User: The target is a DUF4180 domain-containing protein from Enterobacteriaceae.

Target sequence: MMTEELIQTGEIKVLCFAEQGSTFDDDAVREGIGQAIELQAEWIALPIKRLPDSFFDLRTGVAGLWLQKLVNYRLGLAILGDVEPWQRKSKALEALIVECNRGKSCWFLPDLASLQERLAKTGQ

Starting binder: MTLEEALEEVREALRRVEDENEVLQLSAPAVYRTLTEEELAEFFRRVRGVKEEVREEHRRRGQ

Folding the sequences together gives this model.
Amino acid sequence: MMTEELIQTGEIKVLCFAEQGSTFDDDAVREGIGQAIELQAEWIALPIKRLPDSFFDLRTGVAGLWLQKLVNYRLGLAILGDVEPWQRKSKALEALIVECNRGKSCWFLPDLASLQERLAKTGQ
Amino acid sequence: MTLEEALEEVREALRRVEDENEVLQLSAPAVYRTLTEEELAEFFRRVRGVKEEVREEHRRRGQ
């Protein structure tokens, strides 16, 4: 049974999802947002392996919709894992990742340690 | 919609709300579903430039 775990970096709480588990859909995102709010987490960390292919096919609108929901609830999203295979297939995705990583609400990072390090530096 | 129309919508939105979160600008559903792959790539690359243009406009007026 795979479970999510609440991890704290400084004063920032991160709701971390395990790599093992079903692929996220709209319902799982809604439930994850609800859990984050209940636990007073400021960030959700989601392994790249838990994302559907449609997330990475930007023309489906899935990524845009999920990003919009998370920002509307004032939650950060960290997608953890190796993005290189997806970037090779899509210049639009590569450009999106670059712009997200320059911002403060959505980051594509290799692992949880990278997320914790970046959060510690920003004091978020 | 076209790439230039999408960028103009971003520009107009930024003129109204200077400190809007850039992820909200990157998440607009109409852009994702109407632009080609190449247009989307260009859109994401150019959004930052649009933000700087609007900041420059505000500096000229407010300073």
């Amino acid at each position: 049974m795979m479970t999510e775990e609440l991890i704290q970096t400084g004063e920032i709480k991160v709701l971390c999802f395990a790599e093992q588990g079903s692929t996220f859909d709209d319902d799982a995102v809604r439930e994850g947002i609800g859990q984050a709010i209940e636990l007073q987490a400021e960030w959700i960390a989601l392994p790249i392996k838990r994302l559907p292919d449609s997330f990475f096919d930007l023309r489906t609108g899935v990524a845009g919709l999920w990003l919009q929901k998370l920002v509307n609830y004032r939650l950060g999203l960290a997608i953890l894992g190796d993005v290189e295979p997806w970037q090779r297939k899509s210049k639009a995705l590569e450009a999106l990742i670059v712009e997200c990583n320059r911002g403060k609400s959505c980051w594509f990072l290799p692992d949880l340690a990278s997320l914790q390090e970046r959060l510690a530096k920003t004091g978020q | 919609m076209t790439l230039e129309e999408a960028l103009e919508e971003v520009r107009e939105a930024l003129r109204r709300v200077e400190d809007e979160n850039e992820v909200l600008q990157l998440s607009a559903p109409a852009v994702y579903r109407t632009l080609t792959e190449e247009e989307l790539a260009e859109f994401f690359r150019r959004v930052r430039g649009v933000k700087e243009e609007v900041r420059e406009e505000h500096r000229r007026r407010g300073q």

Expert: All structures and binding effects here are computed predictions, not laboratory measurements.

User: What happens with leucine in place of binder Glu37 and proline in place of Leu40?

Expert: Glu37 hydrogen-bonds to target Ser90 and the backbone of Lys91 and Ala92, while Leu40 rests against target Leu58 and Ala92. The pair brings a large predicted loss. The binder cannot be placed reliably, but leucine's side chain cannot form hydrogen bonds, and proline probably disrupts the third helix.

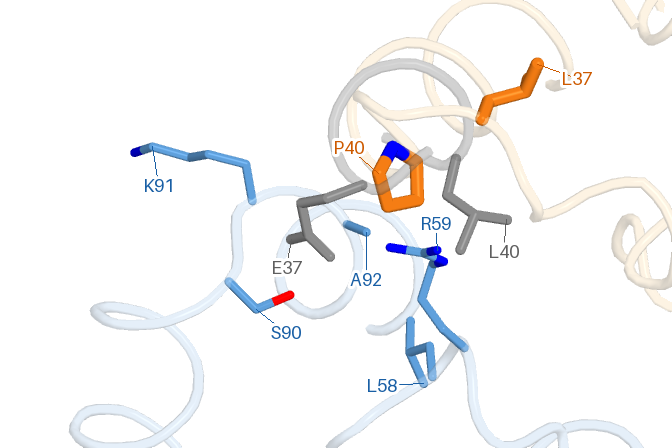
Leu37 and Pro40 are overlaid on the parent pose near target Leu58 and Ala92, with old side chains gray, new ones orange and target residues blue. Only one of the repeated predictions is pictured each time, with dashes for its possible hydrogen bonds; the text goes by what most predictions agree on, which may be fewer bonds.

User: What about aspartate in place of Asn21 and phenylalanine in place of Gln25?

Expert: In the binder's second helix, Asn21 touches target Val71 and hydrogen-bonds to Ser105; Gln25 has no lasting contact. Predicted affinity increases, making this the parent sequence. Asp21 bonds to target Ser105 and the Lys104 backbone, Phe25 finds no steady partner, and binder Lys51 gains a salt bridge to target Glu99. The added polar contacts may explain the gain, though neither swap is isolated.

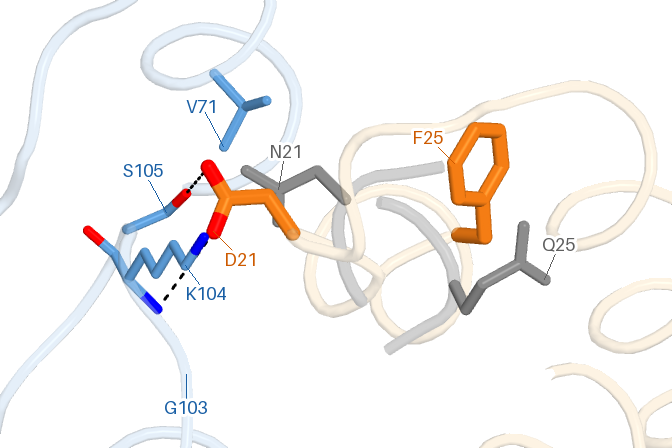
Asp21 and Phe25 appear with target Val71, Lys104 and Ser105.

User: And glutamate in place of Arg48?

Expert: Arg48, in the third helix, lies against the similarly charged target Arg102. The swap is predicted to be harmless but no help, so the parent stays. Glu48 still touches that arginine but nears target Glu99, perhaps trading one repulsion for another.

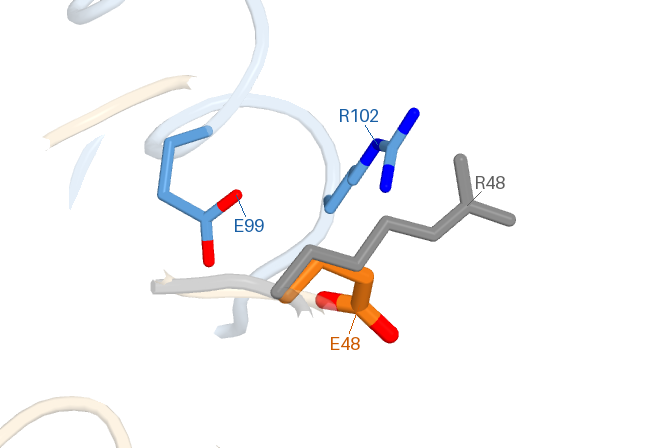
Glu48 is shown with target Glu99 and Arg102.

User: How about glycine in place of Thr36 and methionine in place of Lys51?

Expert: Thr36, in a loop, grazes target Arg59, and Lys51 pairs with target Glu99. The modelled interaction gets weaker. Neither new residue holds a contact, and binder Leu35 loses its backbone hydrogen bond to target Arg59. The missing charge or a looser loop could be responsible.

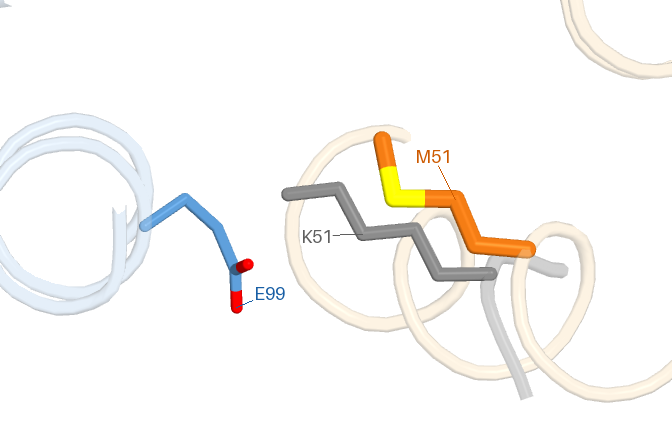
Met51 is drawn with target Glu99.

User: What of glutamate in place of Asp21 and alanine in place of Tyr32?

Expert: Asp21 bonds to target Lys104 and Ser105, while Tyr32 covers target Leu58, Ala63 and Gly64. Predicted affinity is about level, and the parent is kept. Glu21 retains the loop bonds and reaches target Gly103, whereas Ala32 only skims the surface. A gain at one site may offset a loss at the other.

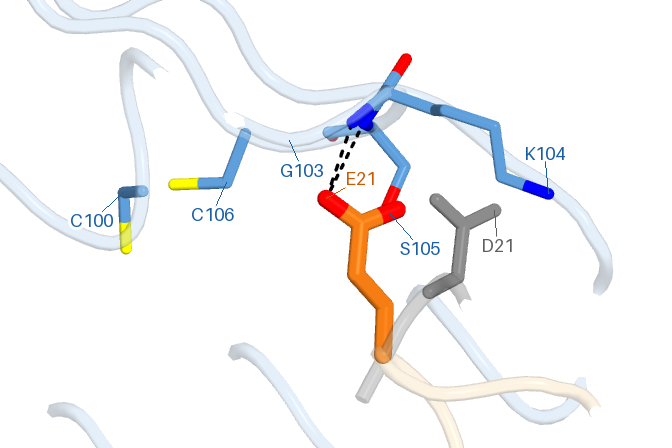
Glu21 appears with target Gly103, Lys104 and Ser105.

User: And serine in place of Asp21, with valine in place of Phe44?

Expert: Asp21 holds that same target loop, and Phe44 sits on the target helix at Ala95 and Leu96. This design is computed to be strongly unfavorable. Ser21 loses the loop bonds, and the binder's Lys51 salt bridge disappears. Val44 still meets the helix, but may fill the space less well than a ring.

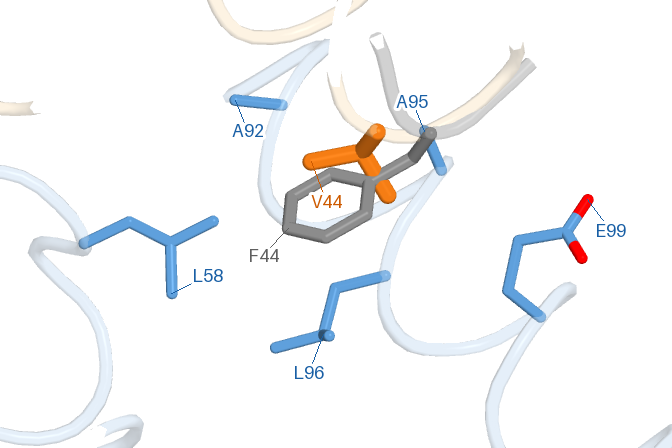
Val44 is shown with target Ala95, Leu96 and Glu99.

User: What does asparagine in place of Leu26 do?

Expert: In the parent, Leu26 on the second helix has no consistent target partner. The predicted gain is large, and this becomes the parent sequence. Asn26 hydrogen-bonds to target Gln68 and Asn72. Its amide can both donate and accept hydrogen bonds, which probably suits this polar patch better than a hydrocarbon does.

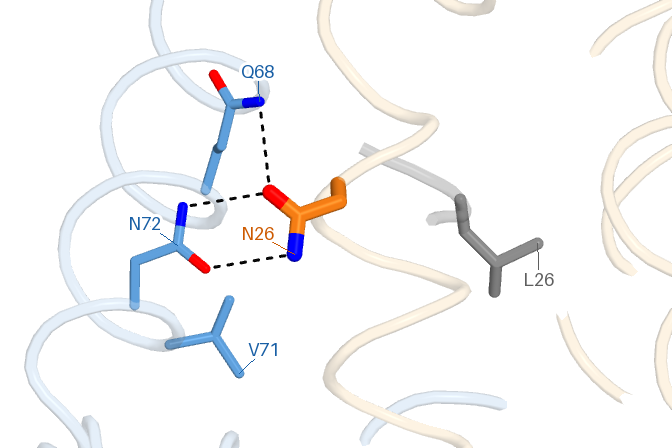
Asn26 appears with target Gln68 and Asn72, with the old binder overlaid on the new pose.

User: And tryptophan in place of Glu37?

Expert: Glu37 bonds to target Ser90 and the backbone where the following helix begins. The swap is predicted to be very harmful. No dependable binding arrangement emerges. A carboxylate suits the exposed backbone NH groups at a helix's start, and a bulky indole is probably a poor substitute.

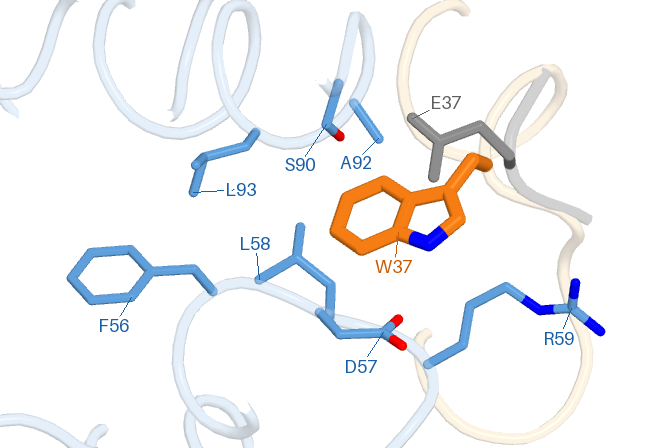
Trp37 is overlaid on the parent pose near target Ser90 and Ala92.

User: What about tyrosine in place of Phe25 and methionine in place of Tyr32?

Expert: Phe25 now nestles against target Leu67, Val71, Cys100 and Cys106, and Tyr32 touches target Leu58 and Gly64. The modelled interaction gets stronger, so both swaps enter the parent sequence. Tyr25 keeps the same partners, while Met32 adds target Ala63. Flexible methionine may fit this surface more closely, but the credit belongs to the pair.

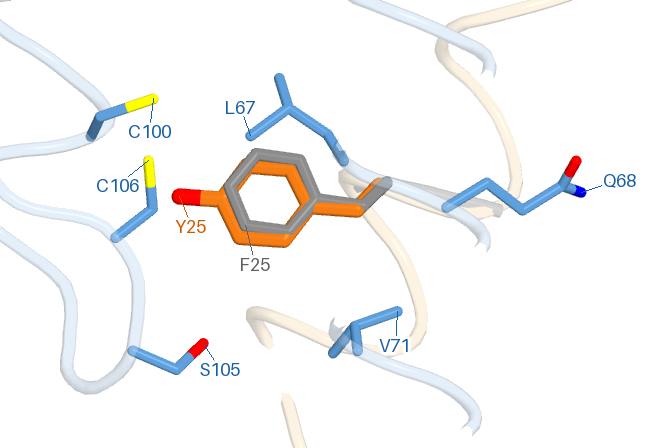
Tyr25 is drawn with target Leu67, Val71, Cys100 and Cys106.

User: How does glycine in place of Ala28 fare?

Expert: Ala28 rests on target Gly64. The swap is computed to be neutral and is not carried forward. Gly28 makes only glancing contact there, suggesting the methyl group contributes little.

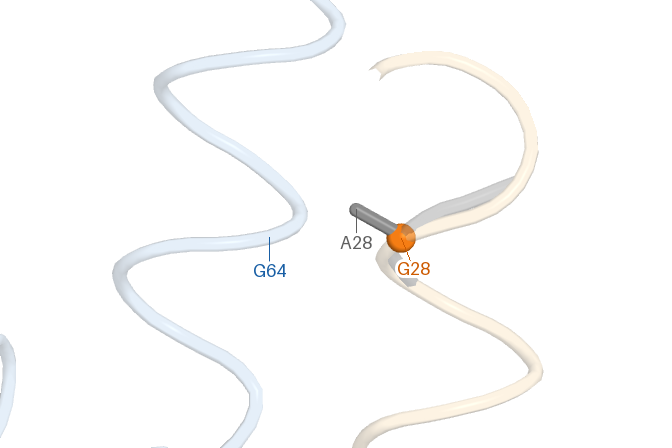
Gly28 is shown with target Gly64.

User: And histidine in place of Leu24, with leucine in place of Met32?

Expert: Leu24 brushes target Glu99, and Met32 lies across target Leu58, Ala63 and Gly64. Predicted affinity decreases sharply. The binder shifts: His24 reaches target Leu67, Val71 and Ser105, Asp21 loses its bonds to that serine, and Leu32 hardly meets the target. Histidine may displace its neighbors, or branched leucine may fit poorly.

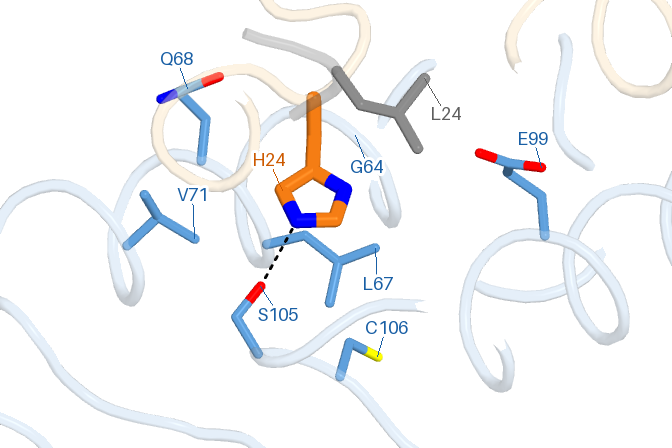
His24 appears with target Leu67, Gln68, Val71 and Ser105.

User: What of tryptophan in place of Asp21 and valine in place of Arg45?

Expert: Asp21 bonds to target Lys104 and Ser105; Arg45 just reaches target Ala95. The result is a predicted loss. Trp21 leans on target Glu99 and Arg102 through Lys104 without hydrogen bonding, while Val45 stays peripheral. The lost bonds are a plausible cause, though valine may also weaken the binder's helix.

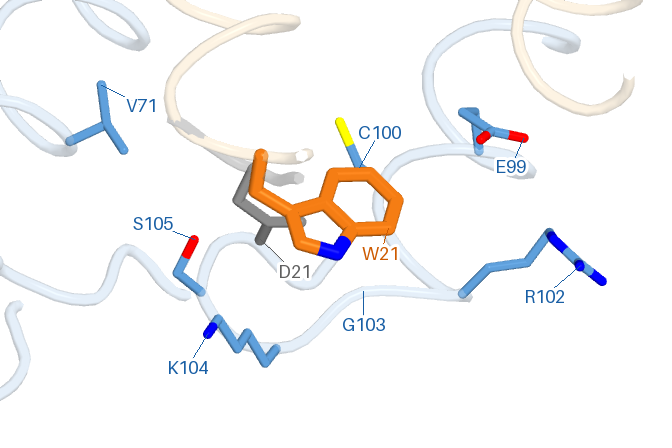
Trp21 is drawn with target Glu99, Arg102, Gly103 and Lys104.

User: And aspartate in place of Arg48?

Expert: Arg48 still sits against target Arg102. Predicted affinity is essentially unchanged, so the parent stands. Asp48 forms a salt bridge with that arginine, but repulsion from nearby target Glu99 may cancel the benefit.

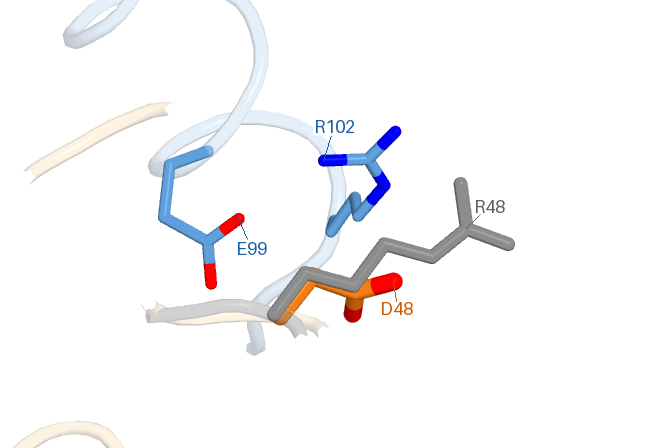
Asp48 is shown with target Glu99 and Arg102.

User: How about glutamate in place of Asp21 and tryptophan in place of Glu37?

Expert: Asp21 bonds around target Ser105, and Glu37 around target Ser90. The modelled interaction gets much weaker. The binder docks differently, with Glu21 taking over the target's Ser90 site and Trp37 lying against target Gly64, Leu67, Gln68 and Cys100. Since Trp37 alone is already predicted to be very harmful, it is the likelier cause.

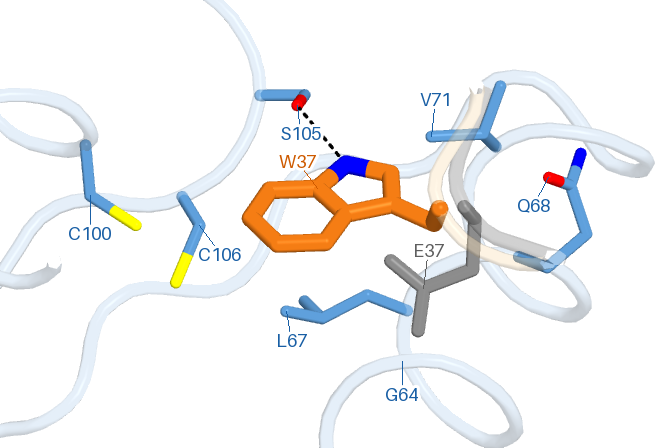
Trp37 appears with target Leu67, Gln68 and Cys100, with the old binder overlaid on the new pose.

User: What does methionine in place of Leu24 do?

Expert: Leu24 has only marginal contact with target Glu99. The swap is predicted to be harmless, without displacing the parent. Met24 settles against that glutamate, but a nonpolar chain probably gains little from a charged partner.

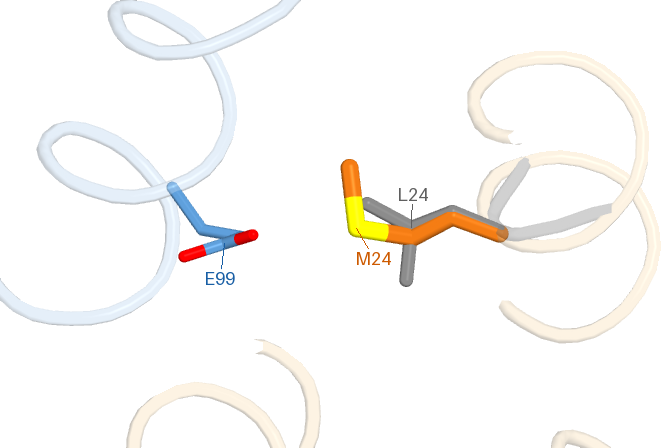
Met24 is drawn with target Glu99.

User: And valine in place of Arg45, with lysine in place of Val47?

Expert: Arg45 grazes target Ala95, and Val47 presses against target Glu99. Together the swaps are computed to be highly unfavorable. Val45 remains marginal and Lys47 finds no stable partner, although binder Arg48 gains a salt bridge to target Glu99. Lost packing may contribute, but the contacts do not explain so large a drop.

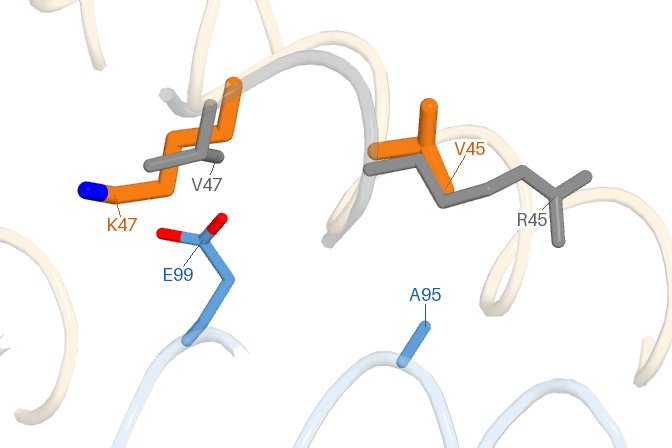
Val45 and Lys47 appear with target Ala95 and Glu99.

User: What about tyrosine in place of Glu22 and phenylalanine in place of Tyr25?

Expert: Glu22 forms a salt bridge with target Arg74, and Tyr25 occupies the hydrophobic patch around target Leu67. There is no clear predicted gain or loss, so the parent remains. Tyr22 gives up the bridge and skims target Val71 and Asn72, while Phe25 keeps the ring's contacts. Neither the bridge nor the Tyr25 hydroxyl seems essential.

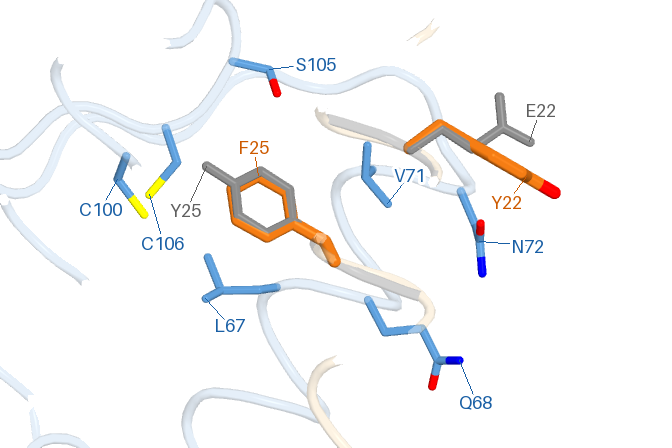
Tyr22 and Phe25 are shown with target Leu67, Val71, Asn72 and Cys106.

User: Which design is best overall, and what does this target want?

Expert: The best carries Asp21, Tyr25, Asn26 and Met32, with a confidently modelled interface and a large predicted gain over the start.

Its sequence: MTLEEALEEVREALRRVEDEDEVLYNSAPAVMRTLTEEELAEFFRRVRGVKEEVREEHRRRGQ

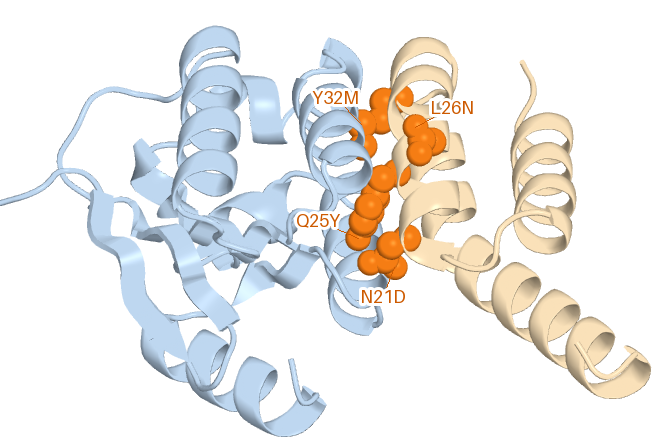
The whole complex shows the target in pale blue and the binder in pale orange, with side chains that differ from the start as orange spheres.

The predictions favor hydrophobic packing flanked by precise hydrogen bonds. Single swaps give the clearest support to an amide at binder position 26, facing target Gln68 and Asn72, and to keeping glutamate at 37, by target Ser90. Paired swaps suggest an acid at 21 for the target's Lys104–Ser105 loop, an aromatic ring at 25 for its Leu67 patch, methionine at 32 near its Leu58, and phenylalanine at 44 over its Ala95 and Leu96. They also favor retaining binder Val47 and Lys51 beside target Glu99.

Binder positions 28 and 48 tolerate the swaps tried, as position 24 does methionine. The predictions argue against tryptophan at 37 and, less directly, against losing the hydrogen bonds at 21, putting proline at 40 within the helix, or combining histidine at 24 with leucine at 32.